# Shaping a nanobody to a phage HNHc domain

An arginine projects from a short helix of the target, an HNHc domain-containing protein from an uncultured Caudovirales phage, and meets all three CDR loops of a 125-residue nanobody. Every structure and binding outcome here comes from computation, and nothing has been measured.

Target: MKRSTIRRTIKHKDPVTPGVRELVLKRDRGCIASRIGMPGLCGSQFGPSPYPTLEIDHVNNAGLGKRGPSTQENLVTLCGLHHRMKTEQGRIWRPKINDYLSELYSES

Starting nanobody: QVQLVESGGGVVQPGRSLRLSCAASGSDFRIILMGWYRQAPGKQRELVASIYRRSGSTNYADSVKGRFTISRDNSKNTMYLQMNSLKPEDTAVYYCYAFVNPDSVSSGGYSEIYWGQGTQVTVSS

Co-folded model of the target and the binder:
């Protein structure tokens, strides 16, 4: 029995490419929580750790519950612990993350 | 590259104040953010406060809100931390840091983090 191969054909899902992921990780130099005033030590979804996991967060939504674009201007690096915090408290932290991105991408 | 020079540490009694300064020097001042971390013996280094260079927006640790104020003088590339109502729990080595992006972020430029050598703050009766 042959299994069908699902061809990736959809750009509207807009996955984070390896190149964009690498750029965002190098830009952020790890979890940005402390730069936006998020409390607590970095870690994973299981709690604080000296070796935090790193995840890429889509900062702004596209409306109707959909993720915003997978471009460097809408992506940041958060550890698993702080990524949970952003997800649970997005109204508090999304503006702070957008301030961080604004500082990075402002011309001067 | 950026060099950071801290000053203002010392020994004070509880309830008193200190003001820390951190001057940044070097070529290309594309500093995005400057701030203070502190580390007490046997503890991990923690954020105290930070300030964005362009907007002046600030971030504070909960433990210092209302007591500490970070500010900047962009003409001197210097930031300050006014520490009021000091408590024994504030005793630590305080490190200035800078988050810098000298290249365009859009071109894939790397950010850099620079640290000062630290200044001791001791709050003791």
């Amino acid at each position: 029995m042959k299994r069908s191969t699902i061809r990736r054909t959809i750009k509207h899902k807009d996955p984070v490419t390896p190149g964009v992921r690498e750029l965002v990780l190098k830009r952020d130099r790890g979890c940005i929580a402390s730069r936006i005033g998020m409390p607590g030590l970095c870690g994973s979804q299981f709690g604080p750790s000296p070796y935090p996991t790193l995840e890429i967060d889509h900062v702004n939504n596209a409306g109707l519950g959909k993720r915003g674009p997978s471009t460097q201007e809408n992506l940041v690096t958060l550890c698993g612990l702080h990524h949970r915090m952003k997800t649970e408290q997005g109204r508090i932290w999304r503006p702070k993350i957008n301030d961080y991105l604004s500082e990075l991408y402002s011309e001067s | 590259q950026v060099q950071l020079v801290e000053s203002g540490g010392g020994v004070v009694q509880p309830g008193r104040s200190l003001r820390l300064s951190c001057a940044a020097s070097g070529s290309d001042f594309r500093i995005i953010l400057m701030g203070w971390y502190r580390q007490a013996p046997g503890k991990q280094r923690e954020l105290v406060a930070s300030i964005y260079r362009r907007s002046g927006s600030t971030n504070y640790a909960d433990s210092v809100k209302g007591r500490f104020t970070i500010s900047r003088d962009n003409s001197k590339n210097t930031m300050y931390l006014q520490m009021n109502s000091l408590k024994p729990e504030d005793t630590a080595v305080y490190y200035c840091y800078a988050f810098v992006n000298p290249d365009s972020v859009s071109s894939g430029g790397y950010s850099e983090i620079y640290w000062g050598q630290g200044t001791q703050v001791t709050v003791s009766s």

Numbering is sequential along each chain, not by an antibody scheme. The arginine is the target's R35. It is flanked by a basic stretch, K26, R27 and R29, and by a helix carrying D99, Y100, E103, L104 and Y105. Each step mutates the template, meaning the best nanobody so far, and is compared with it.

## The basic stretch and CDR2

The Y110F variant is predicted to bind the target about as well as the template. This CDR3 ring rests against the target's K26 with or without its hydroxyl, which therefore seems dispensable. The template stays.

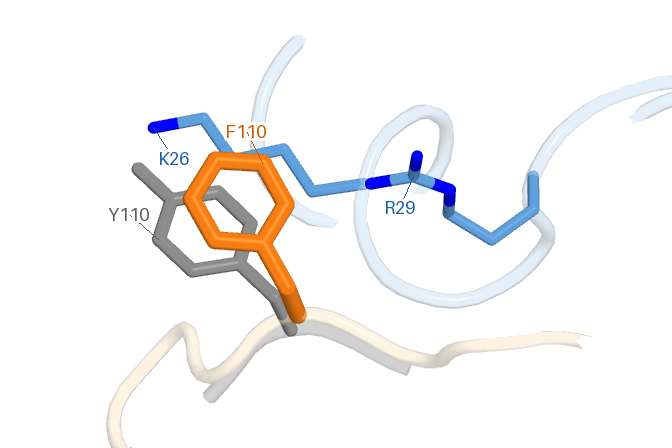
Y110F near the target's K26 and R29, with the old side chain gray, the new one orange and target residues blue. These views use one predicted model apiece and draw its polar contacts as dashes; the text goes by what most predictions agree on, which may be fewer bonds.

Set against the template, Y52D + Y110Q has far inferior predicted binding. Y52, in CDR2, lies against the target's Y100 and E103 and hydrogen bonds to the R35 backbone, while the variant yields no reliable pose. An aspartate beside E103 could be repelled, but losing the ring at 110 may also matter.

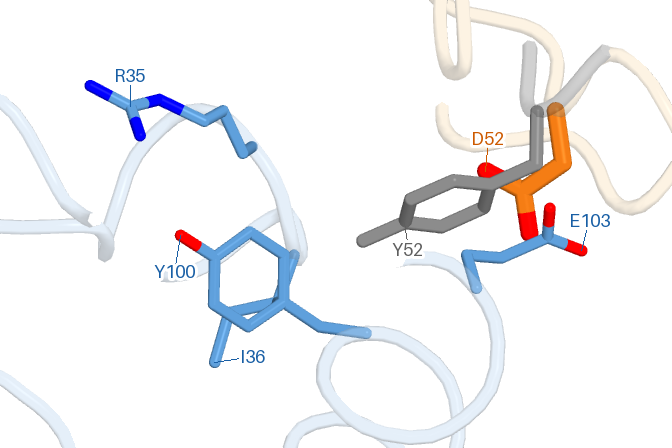
Y52D with the target's R35, I36, Y100 and E103.

Under R53A + Y110M, predicted affinity moves upward. In CDR2, R53 only grazes the target's E103, whereas A53 hydrogen bonds to it through the backbone. Flexible M110 reaches R29 as well as K26. The nanobody's S50 replaces Y52 in bonding to the R35 backbone, Y52 gains contact with D99, and Y97 settles against R35. Neither mutation can be credited alone, and both enter the template.

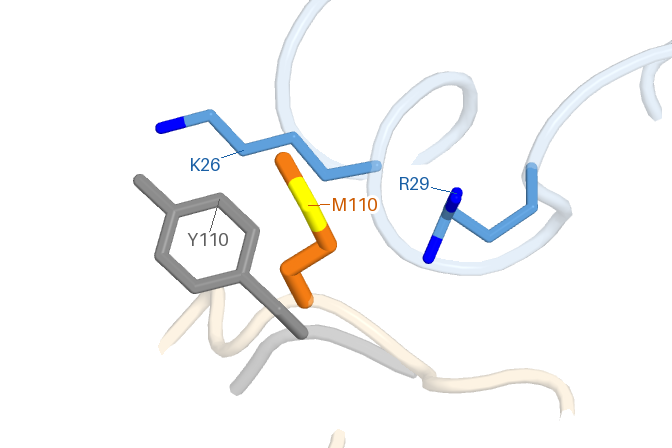
Y110M with the target's K26 and R29.

## CDR3 and the surroundings of R35

In the presence of V105A + G109L, modelled binding appears diminished. The nanobody's V105 nestles among the target's R27, L104 and Y105, and G109 brushes K26 and R27. Neither replacement keeps a stable contact, and M110 and S111 lose their hold on K26, suggesting that CDR3 shifts. The pair is dropped.

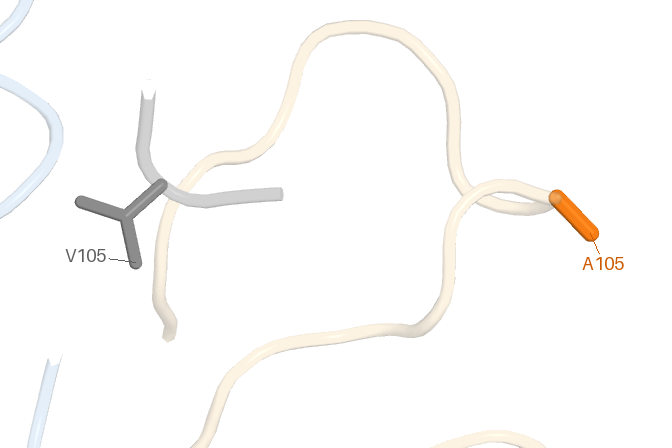
V105A, with the old binder overlaid on the new pose and no target residue close enough to draw.

V105A alone is expected to weaken binding. Alanine again loses the valine's contacts, and the backbone hydrogen bond between the nanobody's S111 and the target's K26 disappears. This mutation is enough to do harm, probably because one methyl group cannot fill the hydrophobic niche.

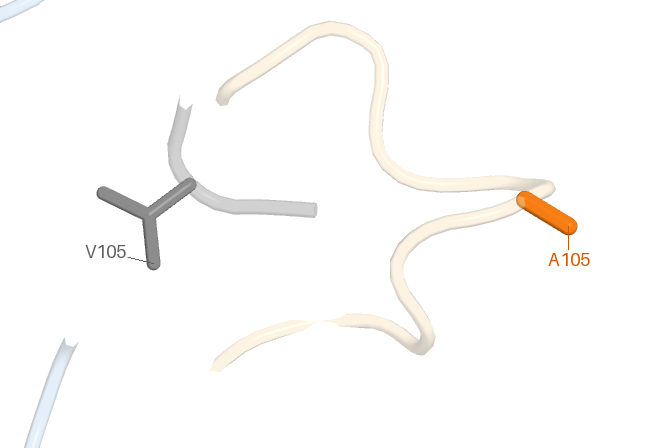
V105A as a single mutation, with the old binder overlaid on the new pose and no target residue within drawing range.

For N59W + S106T, computed affinity is lower than the template's. N59, in CDR2, hydrogen bonds to the target's K96 and R35 backbone and touches I36, but tryptophan meets only G37. Framework residues Y37 and L47 also stop nestling against the target's S34. Since S106 in CDR3 has only faint contacts to lose, the bulky ring is the likelier cause, though it is not isolated.

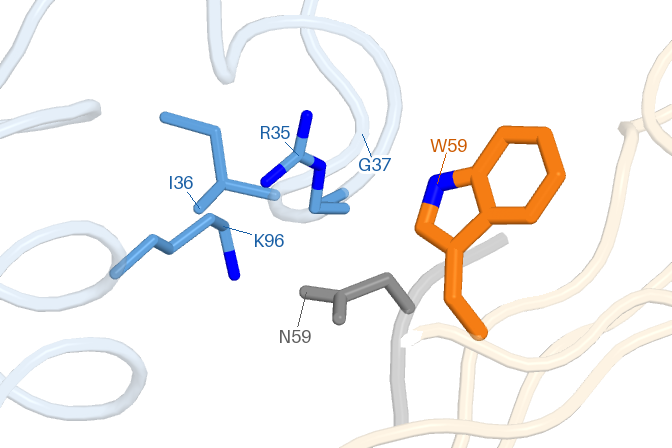
N59W with the target's R35, I36, G37 and K96.

The Y97R + G108S variant is predicted to bind far worse. Y97, at the base of CDR3, lies against the target's R35 and hydrogen bonds to it. Arginine instead puts a positive charge beside another, a plausible source of repulsion. S108 loses the glycine's light touch on L23 and K26 and may share the blame.

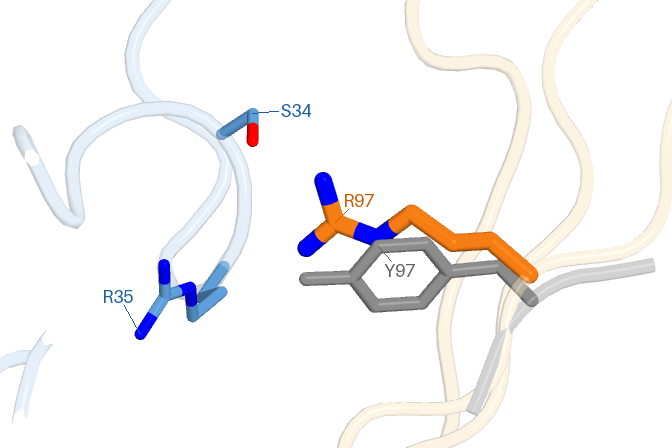
Y97R with the target's S34 and R35.

When S111G is compared with the template, their predicted binding is indistinguishable. Glycine gives up the serine side chain but still hydrogen bonds to the target's K26, R27 and R29 through its backbone. The main chain apparently does the work at this CDR3 position. The template keeps serine.

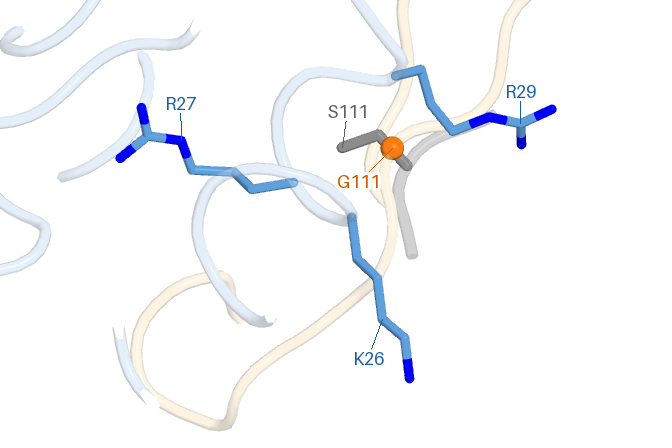
S111G with the target's K26, R27 and R29.

Under V105K, computed affinity moves downward. Lysine holds none of the valine's contacts with the target's R27, L104 and Y105, and several CDR2 contacts vanish too. Alanine seems too small for this niche, and lysine is probably too polar, with an unwelcome charge near R27.

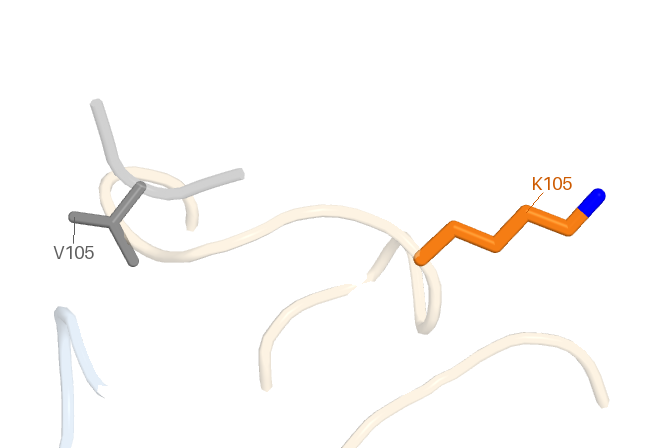
V105K, with the old binder overlaid on the new pose and no target residue near enough to draw.

With G108E, modelled binding appears diminished. Despite the basic target residues nearby, the glutamate finds no lasting partner. The nanobody's V105 loses contact with R27, and S111 loses its bond to K26. Glycine may permit a CDR3 shape that a side chain disturbs.

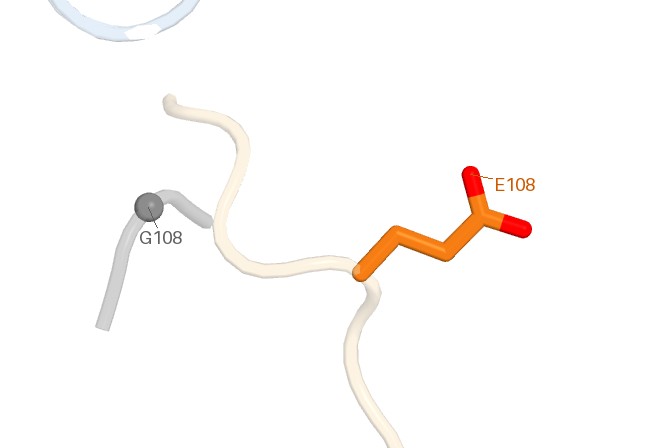
G108E, with the old binder overlaid on the new pose and no target residue close enough to show.

## Between R35 and the E103 helix

S55W + Y97F is expected to weaken binding greatly. In CDR2, tryptophan trades the serine's side-chain hydrogen bond with the target's E103 for surface contact and a bond to S102. F97, lacking the hydroxyl, no longer holds R35. Both variants that replace Y97 fare very poorly, which suggests that it matters, although each carries a second mutation.

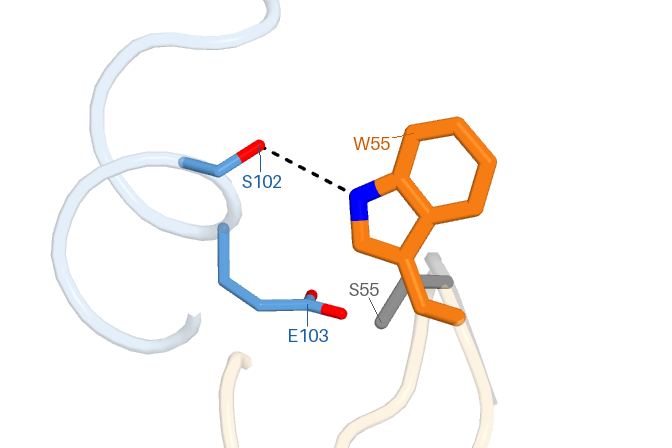
S55W with the target's S102 and E103.

N59E + F99Y gives much lower predicted affinity than the template. E59 forms a salt bridge with the target's K96 but gives up the bond to the R35 backbone. In CDR3, the new tyrosine keeps the phenylalanine's contacts with R35 and Y100 and adds hydrogen bonds to Y100 and the R27 backbone. Meanwhile, the nanobody's S50, Y52 and A53 lose their links to R35, D99 and E103, respectively. Attractive local gains may come at the expense of the wider fit, and either mutation could be responsible.

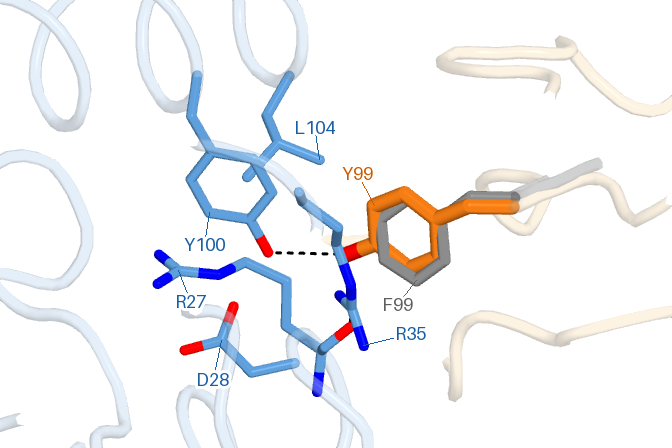
F99Y with the target's R27, D28, R35, Y100 and L104.

The V105I + I113S variant is predicted to bind about as well as the template. Isoleucine preserves the contacts with the target's R27, L104 and Y105, consistent with a niche that prefers a branched hydrophobic side chain. CDR3 position 113 only skims R35 with either residue. Neither mutation is kept.

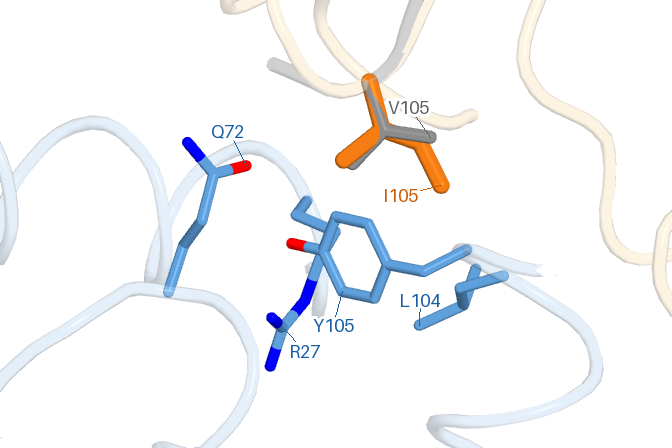
V105I with the target's R27, Q72, L104 and Y105.

Set against the template, I32L is indistinguishable in computed binding. This CDR1 leucine adds the target's Y100 to the existing contacts with E103 and L104, while the nanobody's V105 loses L104. The gain and loss may cancel, and I32 stays.

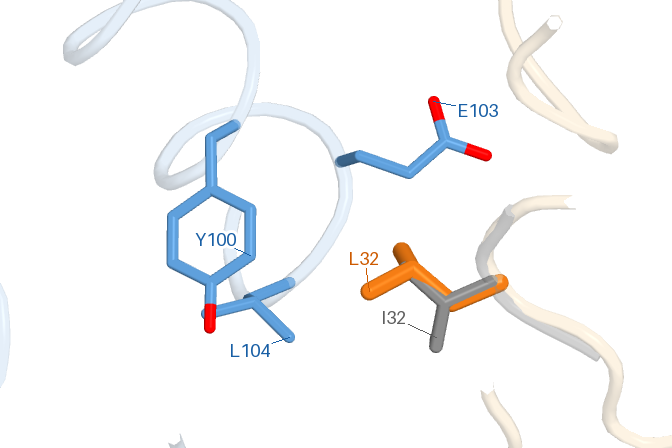
I32L with the target's Y100, E103 and L104.

## The CDR2 and CDR3 flanks

Under S57K, predicted affinity moves upward. The CDR2 serine has no lasting contact, but lysine reaches the target's D99, lying against it and forming a salt bridge. The likely benefit is a complementary charge added without sacrificing an existing interaction. K57 joins the template.

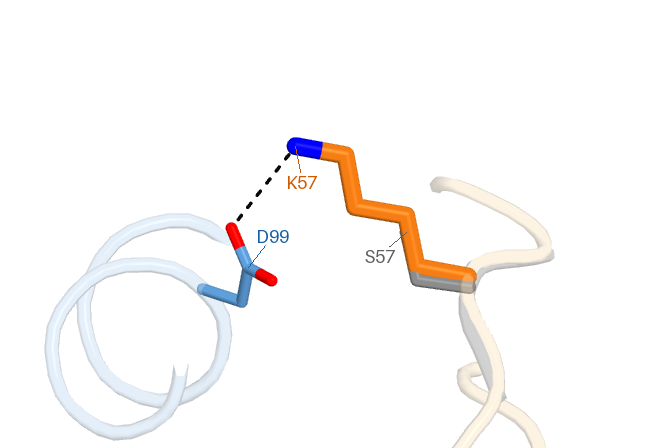
S57K with the target's D99.

In the presence of S107G, modelled binding appears unaffected. Neither residue engages the target steadily from this part of CDR3, so there seems little to gain or lose. Serine remains.

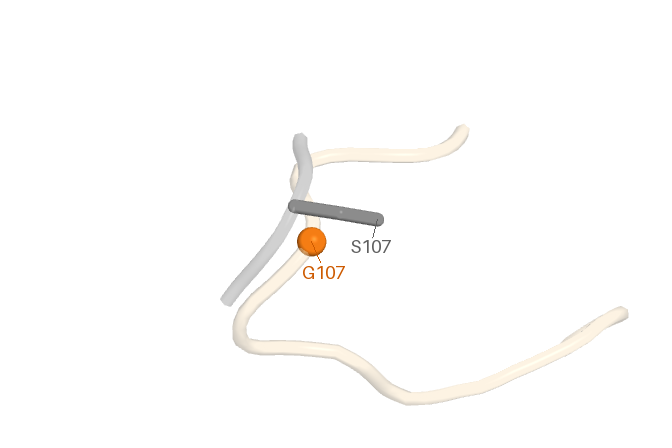
S107G, with no target residue close enough to draw.

Y52H is expected to weaken binding. Histidine still touches the target's Y100 and E103 but loses D99. Together with the earlier aspartate variant, this suggests that the position needs a large aromatic surface to span the helix.

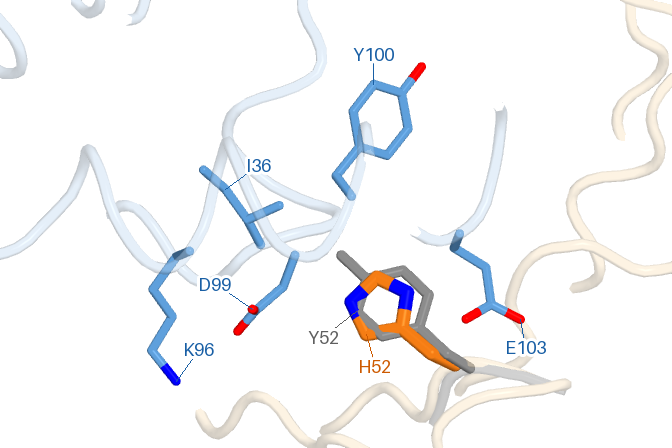
Y52H with the target's I36, K96, D99, Y100 and E103.

For S111G, now made on the template containing K57, predicted affinity is similar. Backbone hydrogen bonds to the target's K26 and R29 persist, though the R27 contacts go. The side chain again seems optional, and the template is unchanged.

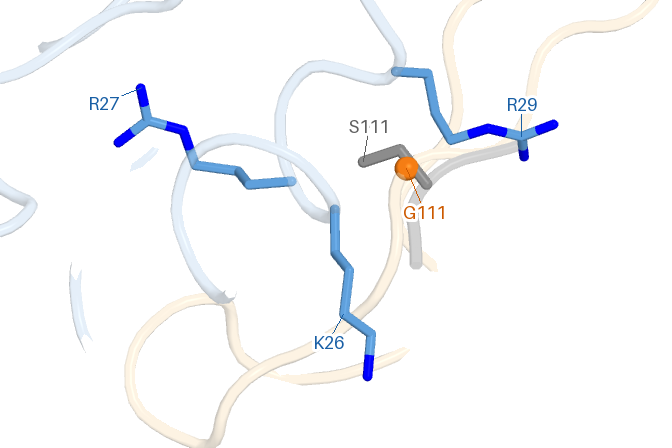
S111G on the K57 template, with the target's K26, R27 and R29.

## What the target wants

The best design carries R53A + S57K + Y110M. It is predicted to bind better than the starting nanobody, and its interface is modelled with confidence.

Final nanobody: QVQLVESGGGVVQPGRSLRLSCAASGSDFRIILMGWYRQAPGKQRELVASIYARSGKTNYADSVKGRFTISRDNSKNTMYLQMNSLKPEDTAVYYCYAFVNPDSVSSGGMSEIYWGQGTQVTVSS

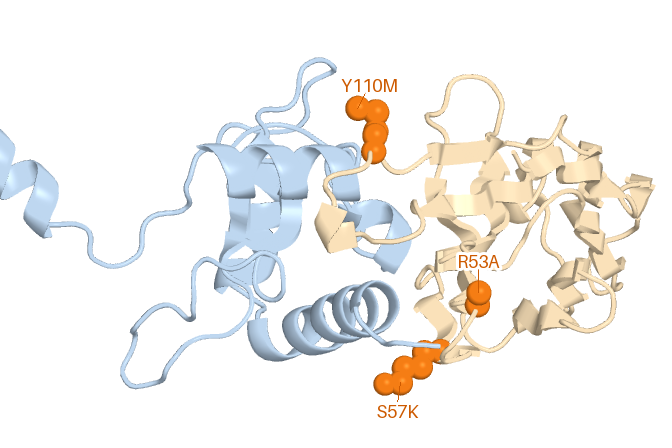
The whole final complex, with the target pale blue, the nanobody pale orange and the side chains that differ from the start as orange spheres.

The predictions favor surrounding the target's R35 with uncharged nanobody residues: L33, Y97 and F99 against its side chain, and small polar S50 and N59 bonding to its backbone. Along the target's neighboring helix, they favor tyrosine at nanobody position 52, serine at 55 facing E103, and lysine at 57 paired with D99. Positions 32 and 105 suit branched hydrophobic side chains against the target's L104. The basic stretch is held by backbone bonds from 111 and by methionine at 110, which is favored in combination with alanine at 53.

The same predictions argue against a tiny or positively charged residue at 105, a smaller polar one at 52, and replacing G108. Less certainly, because the evidence comes from paired mutations, they discourage positive charge beside R35 and bulky rings at 55 or 59. New contacts appear most useful when they leave the existing ones in place.